Q: The target is a DUF1508 domain-containing protein from Pseudonocardiaceae, and the binder is a 73-residue minibinder.

Target: MAVARFQIYRSSASGVTWRFLSANNRSLGQAVGGFPSVDACARAVAELRESLVNSTPALSRDTQLWSWRLRLGGTDLVVSSRRYHRRVQAQYACRSFLDLVGPAPVAAVEHF

Starting binder: SNIFAFSRDELLQDLLSDEENSFEEKIEMLDELISDVKEELARLGGGDVELLEFLAQLKAIREEVIAHHEANQ

Folding the sequences together gives this model.
Amino acid sequence: MAVARFQIYRSSASGVTWRFLSANNRSLGQAVGGFPSVDACARAVAELRESLVNSTPALSRDTQLWSWRLRLGGTDLVVSSRRYHRRVQAQYACRSFLDLVGPAPVAAVEHF
Amino acid sequence: SNIFAFSRDELLQDLLSDEENSFEEKIEMLDELISDVKEELARLGGGDVELLEFLAQLKAIREEVIAHHEANQ
């Protein structure tokens, strides 16, 4: 079983970006958009960790599905990787992300 | 006030009033949550009072969903 961790990777949709993987390799949360470089993305992850205490979690609903986000100063920094049929699932997923993200390592950067 | 506040009654009424998802789908969702909470409790050594209470509420809701389903057979 792996450990919960950040992964920086290249996405065809977003360019260089990050996601947060559970120990079961399920994506829990991800960056909103992409970054100009691996270094910029790594700095964004470091800044996210430093700003967690000032972030505001939020739930949203679109087309009968729930998602969660983390906001800092009105800007979304993280969005849930999944959508959920029920509010409680999104609530618990967000709590789990916040509980796991502080101590989690950044996995080695991978090139696709 | 905060998004992490849990309402047992809200979840129960949401499940009982839901006509789009089957009984089996509702139980599967509850079992996924129960399993996830049990895994977190095991990681923490089993002593988190808030997680223990949440687990107990999920199990009670599960029993009520079953009872409602059986009463409507």
């Amino acid at each position: 079983m792996a450990v919960a961790r950040f992964q920086i990777y290249r996405s065809s949709a977003s360019g260089v970006t990050w996601r947060f993987l559970s120990a079961n390799n399920r994506s829990l949360g991800q960056a909103v958009g992409g970054f100009p470089s691996v270094d910029a993305c790594a700095r964004a992850v470091a800044e996210l960790r430093e700003s967690l205490v000032n972030s505001t979690p939020a739930l949203s609903r679109d087309t009968q599905l729930w998602s969660w986000r983390l906001r800092l100063g009105g800007t979304d920094l993280v969005v849930s990787s999944r959508r959920y049929h029920r509010r409680v699932q999104a609530q618990y997923a967000c709590r789990s992300f916040l509980d796991l993200v502080g101590p989690a390592p950044v996995a080695a950067v991978e090139h696709f | 006030s905060n998004i992490f506040a849990f309402s047992r009654d809200e979840l129960l009424q949401d499940l009982l009033s839901d006509e789009e998802n089957s009984f089996e789908e509702k139980i599967e969702m509850l079992d996924e949550l129960i399993s996830d909470v049990k895994e977190e409790l095991a990681r923490l050594g089993g002593g988190d009072v808030e997680l223990l209470e949440f687990l107990a509420q999920l199990k009670a809701i599960r029993e009520e969903v079953i009872a409602h389903h059986e009463a409507n057979q």

How does the starting design sit?

A: Its opening loop lies against target Pro57 to Leu59 and a target helix bearing Val88, Gln91 and Tyr92. All three binder helices also touch that helix, while binder Asp14, Leu15 and Asp18 gather around Arg86 in a target loop. These structures, and all the outcomes, are computed rather than measured.

Q: Binder Leu11, in the first helix, rests on target Val88. What happens to affinity with p.Leu11Arg?

A: Predicted affinity falls sharply, and the candidate has no reliable pose. A charged side chain is probably a poor partner for the nonpolar valine. The starting design remains the baseline, the best so far, on which each candidate is built.

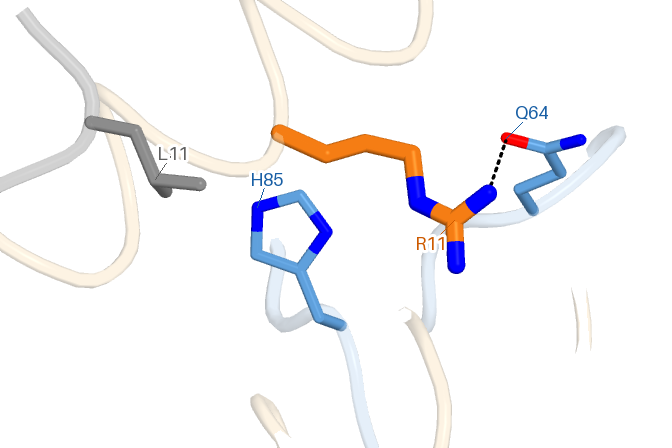
p.Leu11Arg with target Gln64 and His85, old binder overlaid on the new pose; the old side chain is gray, the new one orange and target residues blue. In every panel, a dashed line is a polar contact in that particular model; a bond that most other predictions lack is treated as absent in the text.

Q: Binder Leu15 touches target Arg86, binder Asp18 forms a salt bridge with it, and binder Glu40 sits near the like charge of target Asp99. How would p.Leu15Ser, p.Asp18Trp and p.Glu40Leu together change the interaction?

A: They would be expected to weaken it greatly, so the baseline stays. No dependable placement emerges. Losing two partners of target Arg86 may be responsible, but the edits cannot be separated.

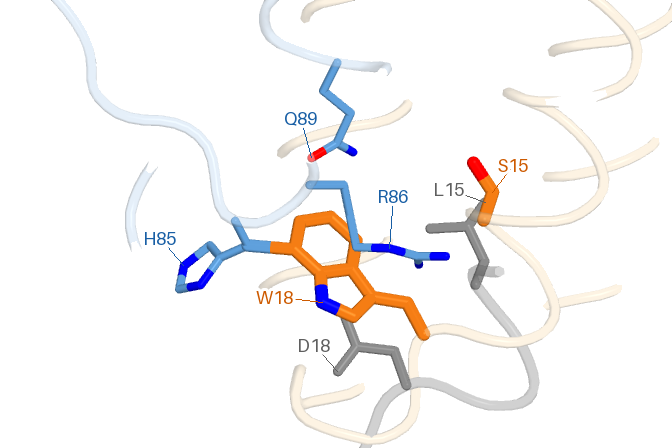
p.Asp18Trp and p.Leu15Ser in overlay, with target His85, Arg86 and Gln89.

Q: Binder Val37, in the second helix, lies against target Tyr92. Does p.Val37Met strengthen or weaken the complex?

A: It weakens the modelled complex severely and is dropped. The pose is uncertain, but the longer methionine may not fit where compact valine does.

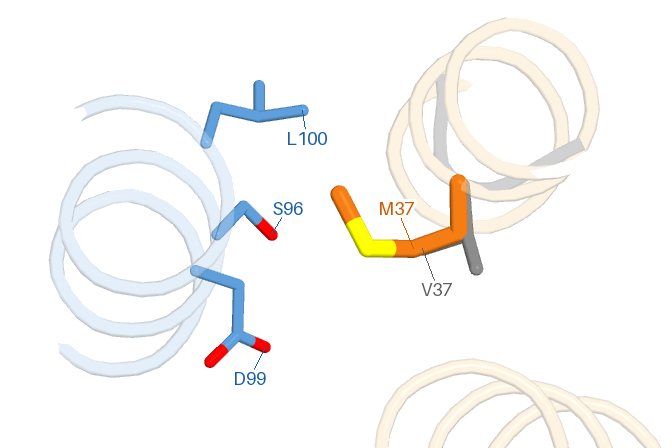
p.Val37Met in overlay, with target Ser96, Asp99 and Leu100.

Q: Binder Phe4, in the opening loop, nestles among target Pro57, Cys94, Arg95 and Leu98. What does p.Phe4Thr do to affinity?

A: Computed affinity falls, so phenylalanine stays. Threonine reaches only target Arg95 and seems too small to fill the site, a loss that a new salt bridge from binder Glu10 to target Arg87 does not offset.

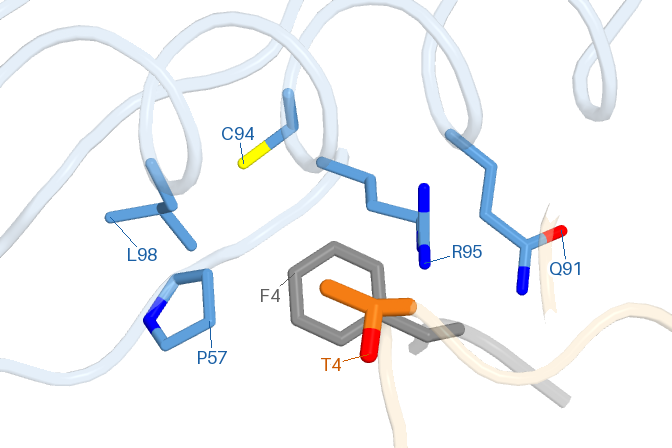
p.Phe4Thr with target Pro57, Gln91, Cys94, Arg95 and Leu98.

Q: Back at binder Leu11, against target Val88, how would p.Leu11Ile change the interaction?

A: It is predicted to strengthen it, and this candidate becomes the baseline. Isoleucine keeps the valine contact, while binder Phe6 gains target Gln91, Tyr92 and Arg95. A side chain that stays nonpolar but branches nearer the backbone may let the neighbouring loop settle closer.

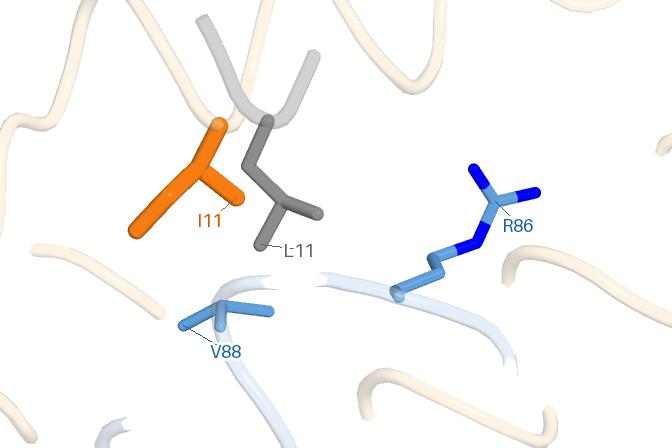
p.Leu11Ile with target Arg86 and Val88.

Q: Binder Phe4 fills the site between target Pro57 and Leu98, binder Glu10 now pairs with target Arg87, and binder Leu51, in the third helix, touches target Arg95. Do p.Phe4His, p.Glu10Lys and p.Leu51Val strengthen or weaken the complex?

A: They weaken it greatly in the prediction, and none is kept. There is no trustworthy pose to inspect. A more polar ring, a positive charge facing arginine and a shorter nonpolar side chain could each contribute.

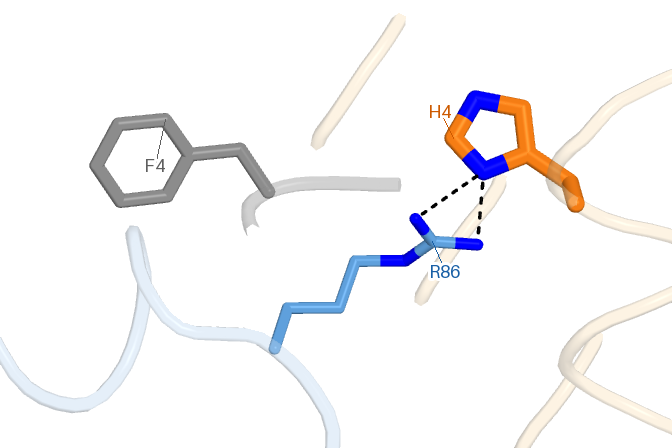
p.Phe4His in overlay, with target Arg86.

Q: Binder Asp18 pairs with target Arg86 from a loop. What happens to affinity with p.Asp18Asn?

A: Predicted affinity drops steeply, so aspartate stays. Asparagine still touches the arginine but cannot form a salt bridge. The binder shifts, its Glu20 pairing with that arginine while its Leu15 loses contact. Since the side chain's size hardly changes, the negative charge is probably what matters here.

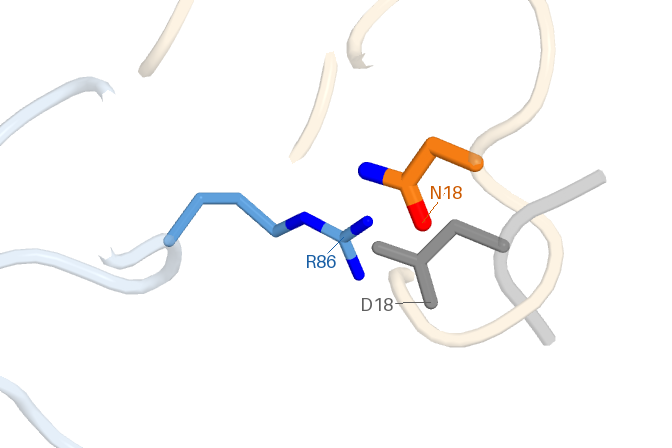
p.Asp18Asn in overlay, with target Arg86.

Q: Binder Leu15, in the first helix, leans on target Arg86. How would p.Leu15Ala change the interaction?

A: It would be expected to weaken it greatly, leaving the baseline as it is. No convincing pose results. Alanine is likely too short to cover the arginine's hydrocarbon stem.

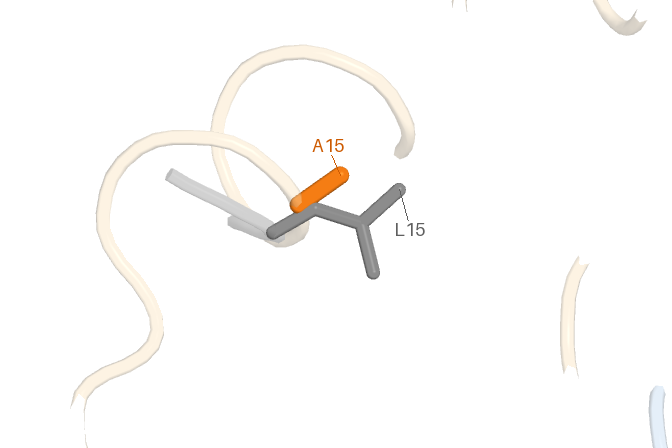
p.Leu15Ala in overlay, with no target residue close enough to draw.

Q: Binder Asp14 and Asp18 both pair with target Arg86, and binder Val37 meets target Tyr92. Do p.Asp14Gln, p.Asp18Trp and p.Val37Ile strengthen or weaken the complex?

A: The computed complex is far weaker, and the candidate is set aside. Its placement is unresolved. Removing both acids is a plausible cause, though the extra bulk of isoleucine could also count.

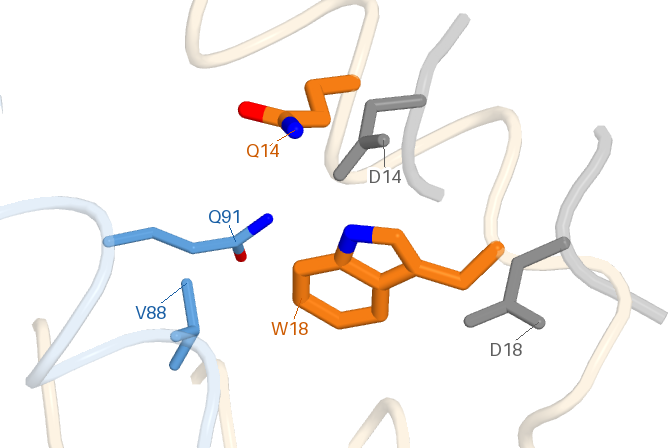
p.Asp14Gln and p.Asp18Trp in overlay, with target Val88 and Gln91.

Q: What happens to affinity when p.Leu15Val replaces the binder leucine lying on target Arg86?

A: Predicted affinity holds about steady, and the baseline keeps leucine. Valine still touches the arginine, apparently offering enough nonpolar surface where alanine does not. Elsewhere, binder Glu32 gains a salt bridge to target Arg82, while those to target Arg87 and Arg95 are lost.

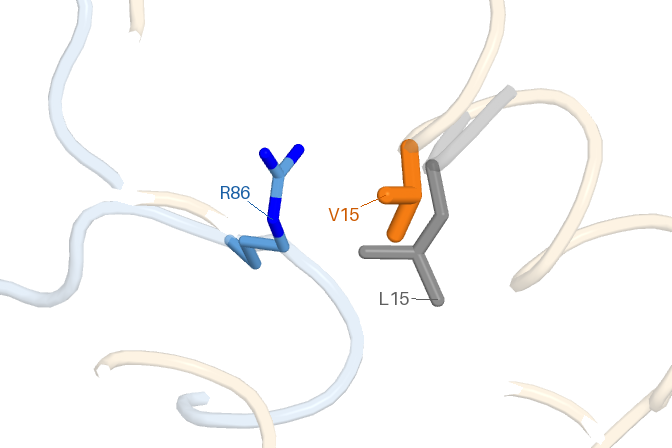
p.Leu15Val with target Arg86.

Q: Binder Asp14 forms its salt bridge with target Arg86 from the first helix. How would p.Asp14Glu change the interaction?

A: It would weaken the modelled interaction, so it is not adopted. Glutamate only grazes target Arg86 and Arg87, and binder Glu10 loses its pairing with the latter. The extra methylene probably puts the same charge in a less useful place.

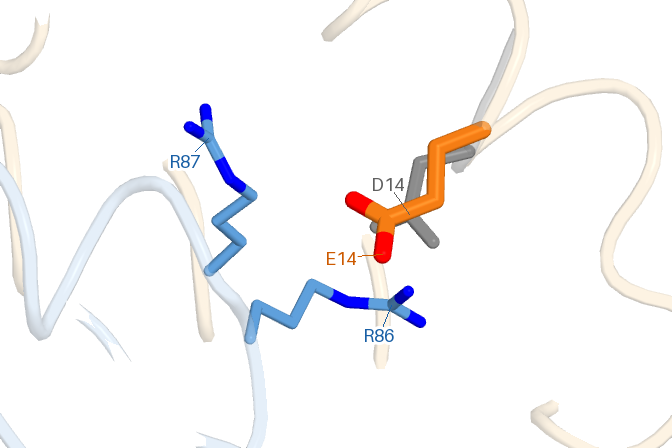
p.Asp14Glu with target Arg86 and Arg87.

Q: Binder Ala5, in the opening loop, makes a backbone hydrogen bond to target Gln91. Does p.Ala5Thr strengthen or weaken the complex?

A: It is predicted to do neither, and alanine stays. The bond persists, presumably because it does not rely on the binder's side chain.

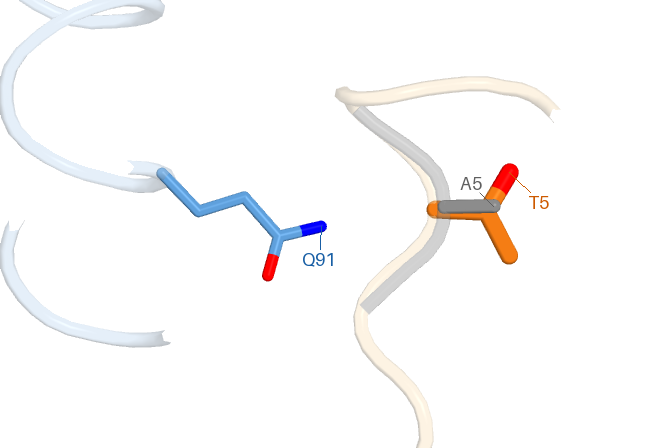
p.Ala5Thr with target Gln91.

Q: Binder Glu40, in the second helix, sits close to target Asp99, another acid. What happens to affinity with p.Glu40His?

A: Computed affinity rises, and the edit joins the baseline. Histidine hydrogen-bonds to target Tyr92 and Asp99 and fits against Arg95 and Ser96, while binder Asp36 gains contact with the tyrosine. Exchanging repulsion for hydrogen bonds is the likely benefit.

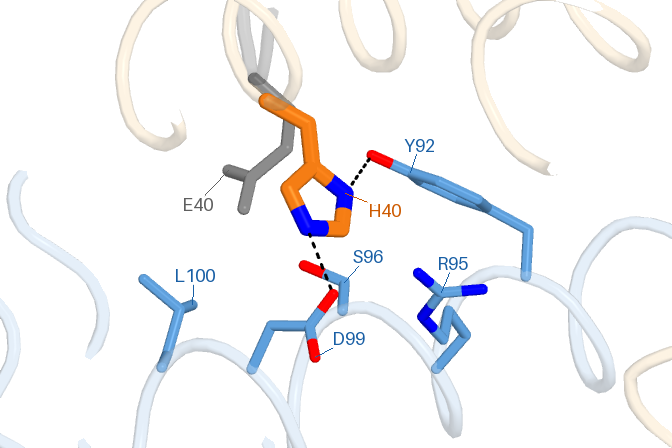
p.Glu40His with target Tyr92, Arg95, Ser96, Asp99 and Leu100.

Q: On that same binder helix, Ser35 and Glu39 have no lasting target contact, and Arg43 just brushes target Ser96 and Leu100. How would p.Ser35Glu, p.Glu39Val and p.Arg43Ala change the interaction?

A: They are predicted to strengthen it, and all three are carried forward. Binder Val39 settles against target Met1, Ala23 and Asn24, whereas binder Glu35 and Ala43 only skim target Asn24 and Leu100, respectively. Binder Glu32 also gains a salt bridge with target Arg26. The valine's new patch may explain the gain, but no candidate isolates it.

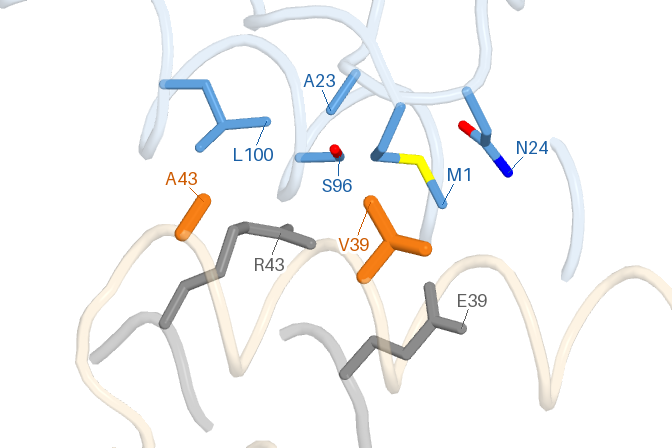
p.Glu39Val and p.Arg43Ala with target Met1, Ala23, Asn24, Ser96 and Leu100.

Q: Binder Leu33, also in the second helix, contacts target Val88 and Tyr92. Does p.Leu33Met strengthen or weaken the complex?

A: Neither, by the prediction, so leucine remains. Methionine keeps both contacts and adds target Gln89, while binder Glu32 loses its salt bridge to target Arg82. The two similarly sized nonpolar residues seem to serve equally well.

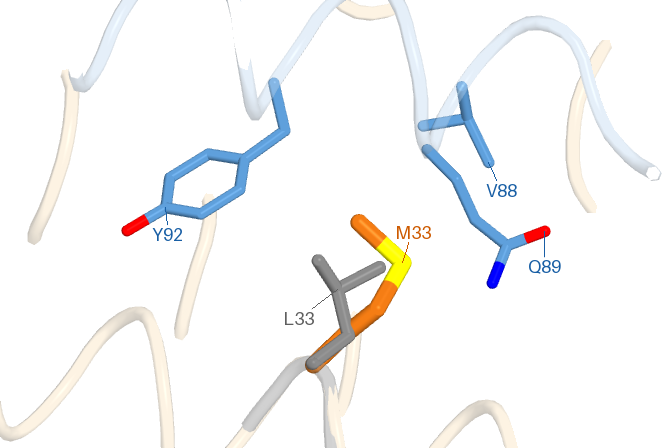
p.Leu33Met with target Val88, Gln89 and Tyr92.

Q: Binder Leu15 still rests on target Arg86. What does p.Leu15Phe do to affinity?

A: Predicted affinity rises, making this the baseline. Phenylalanine lies against the arginine, and binder Asp14 gains packing and a backbone hydrogen bond with that same residue. A broad ring may hold the arginine better than leucine or valine can.

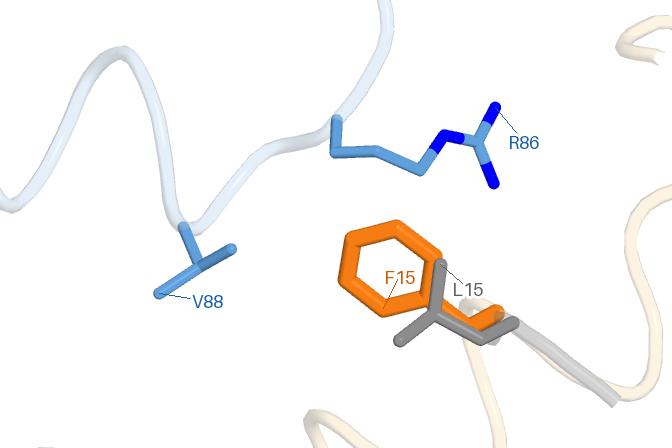
p.Leu15Phe with target Arg86 and Val88.

Q: Binder Phe4 sits among target Pro57, Cys94, Arg95 and Leu98, binder Phe15 on target Arg86, and binder Val39 on target Met1, Ala23 and Asn24. How would p.Phe4Tyr, p.Phe15Gly and p.Val39Ile change the interaction?

A: They would be expected to weaken it greatly, and the baseline stands. Tyrosine moves to target Tyr92 and Arg95 and hydrogen-bonds to Asp99, glycine makes no stable contact, and isoleucine retains only target Asn24. In this shifted pose, binder Ile3 and Ala5 lose their backbone bonds to target Gln91. Both the added hydroxyl and the missing ring are plausible causes, but no single edit can be blamed.

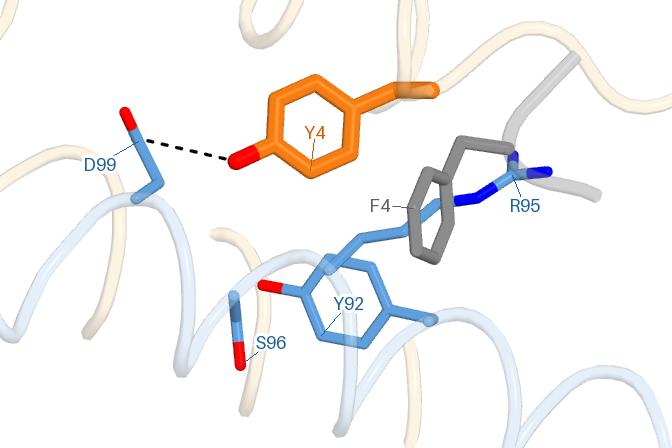
p.Phe4Tyr in overlay, with target Tyr92, Arg95, Ser96 and Asp99.

Q: In the present baseline, binder Leu33 touches target Gln89 and Tyr92. Does p.Leu33Met strengthen or weaken this complex?

A: Its computed strength is again about the same, and leucine is retained. Methionine keeps target Gln89 and trades Tyr92 for Val88, apparently an even exchange.

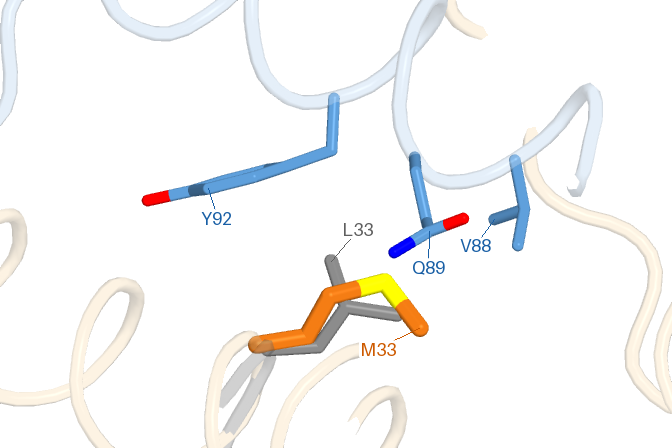
p.Leu33Met with target Val88, Gln89 and Tyr92.

Q: Which design is best overall?

A: The one carrying p.Leu11Ile, p.Leu15Phe, p.Ser35Glu, p.Glu39Val, p.Glu40His and p.Arg43Ala. It is predicted to bind far better than the start, with a confidently modelled interface.

Its sequence is: SNIFAFSRDEILQDFLSDEENSFEEKIEMLDELIEDVKVHLAALGGGDVELLEFLAQLKAIREEVIAHHEANQ

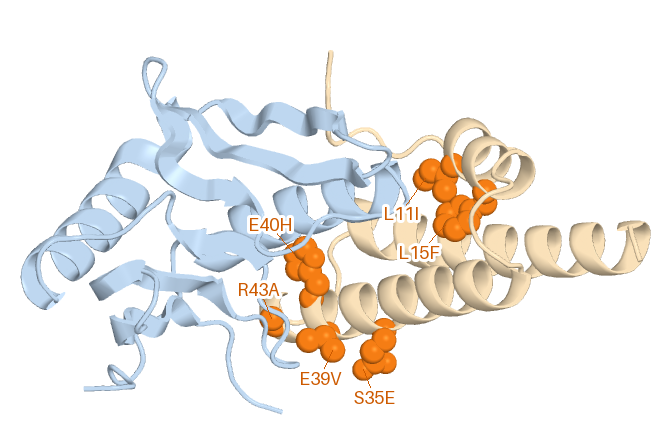
The whole final complex, target pale blue and binder pale orange, with side chains that differ from the start as orange spheres.

Q: What does this target want from a binder?

A: The predictions favor surrounding target Arg86 with aspartates at binder positions 14 and 18 and a substantial nonpolar side chain at 15, phenylalanine being the best tried. They favor binder Phe4 between target Pro57 and Leu98, flanked by backbone bonds to target Gln91. Along the target helix, they favor binder Ile11 on target Val88, compact binder Val37 on target Tyr92, and hydrogen-bonding binder His40 facing target Asp99. Binder Val39 may usefully extend the interface, though its support comes from a combined edit. Binder position 33 accepts leucine or methionine, and position 5 alanine or threonine.

In the binder, they argue against arginine at 11, a small side chain such as threonine at 4 or alanine at 15, methionine at 37, a longer acid at 14, loss of the charge at 18, and an acid at 40.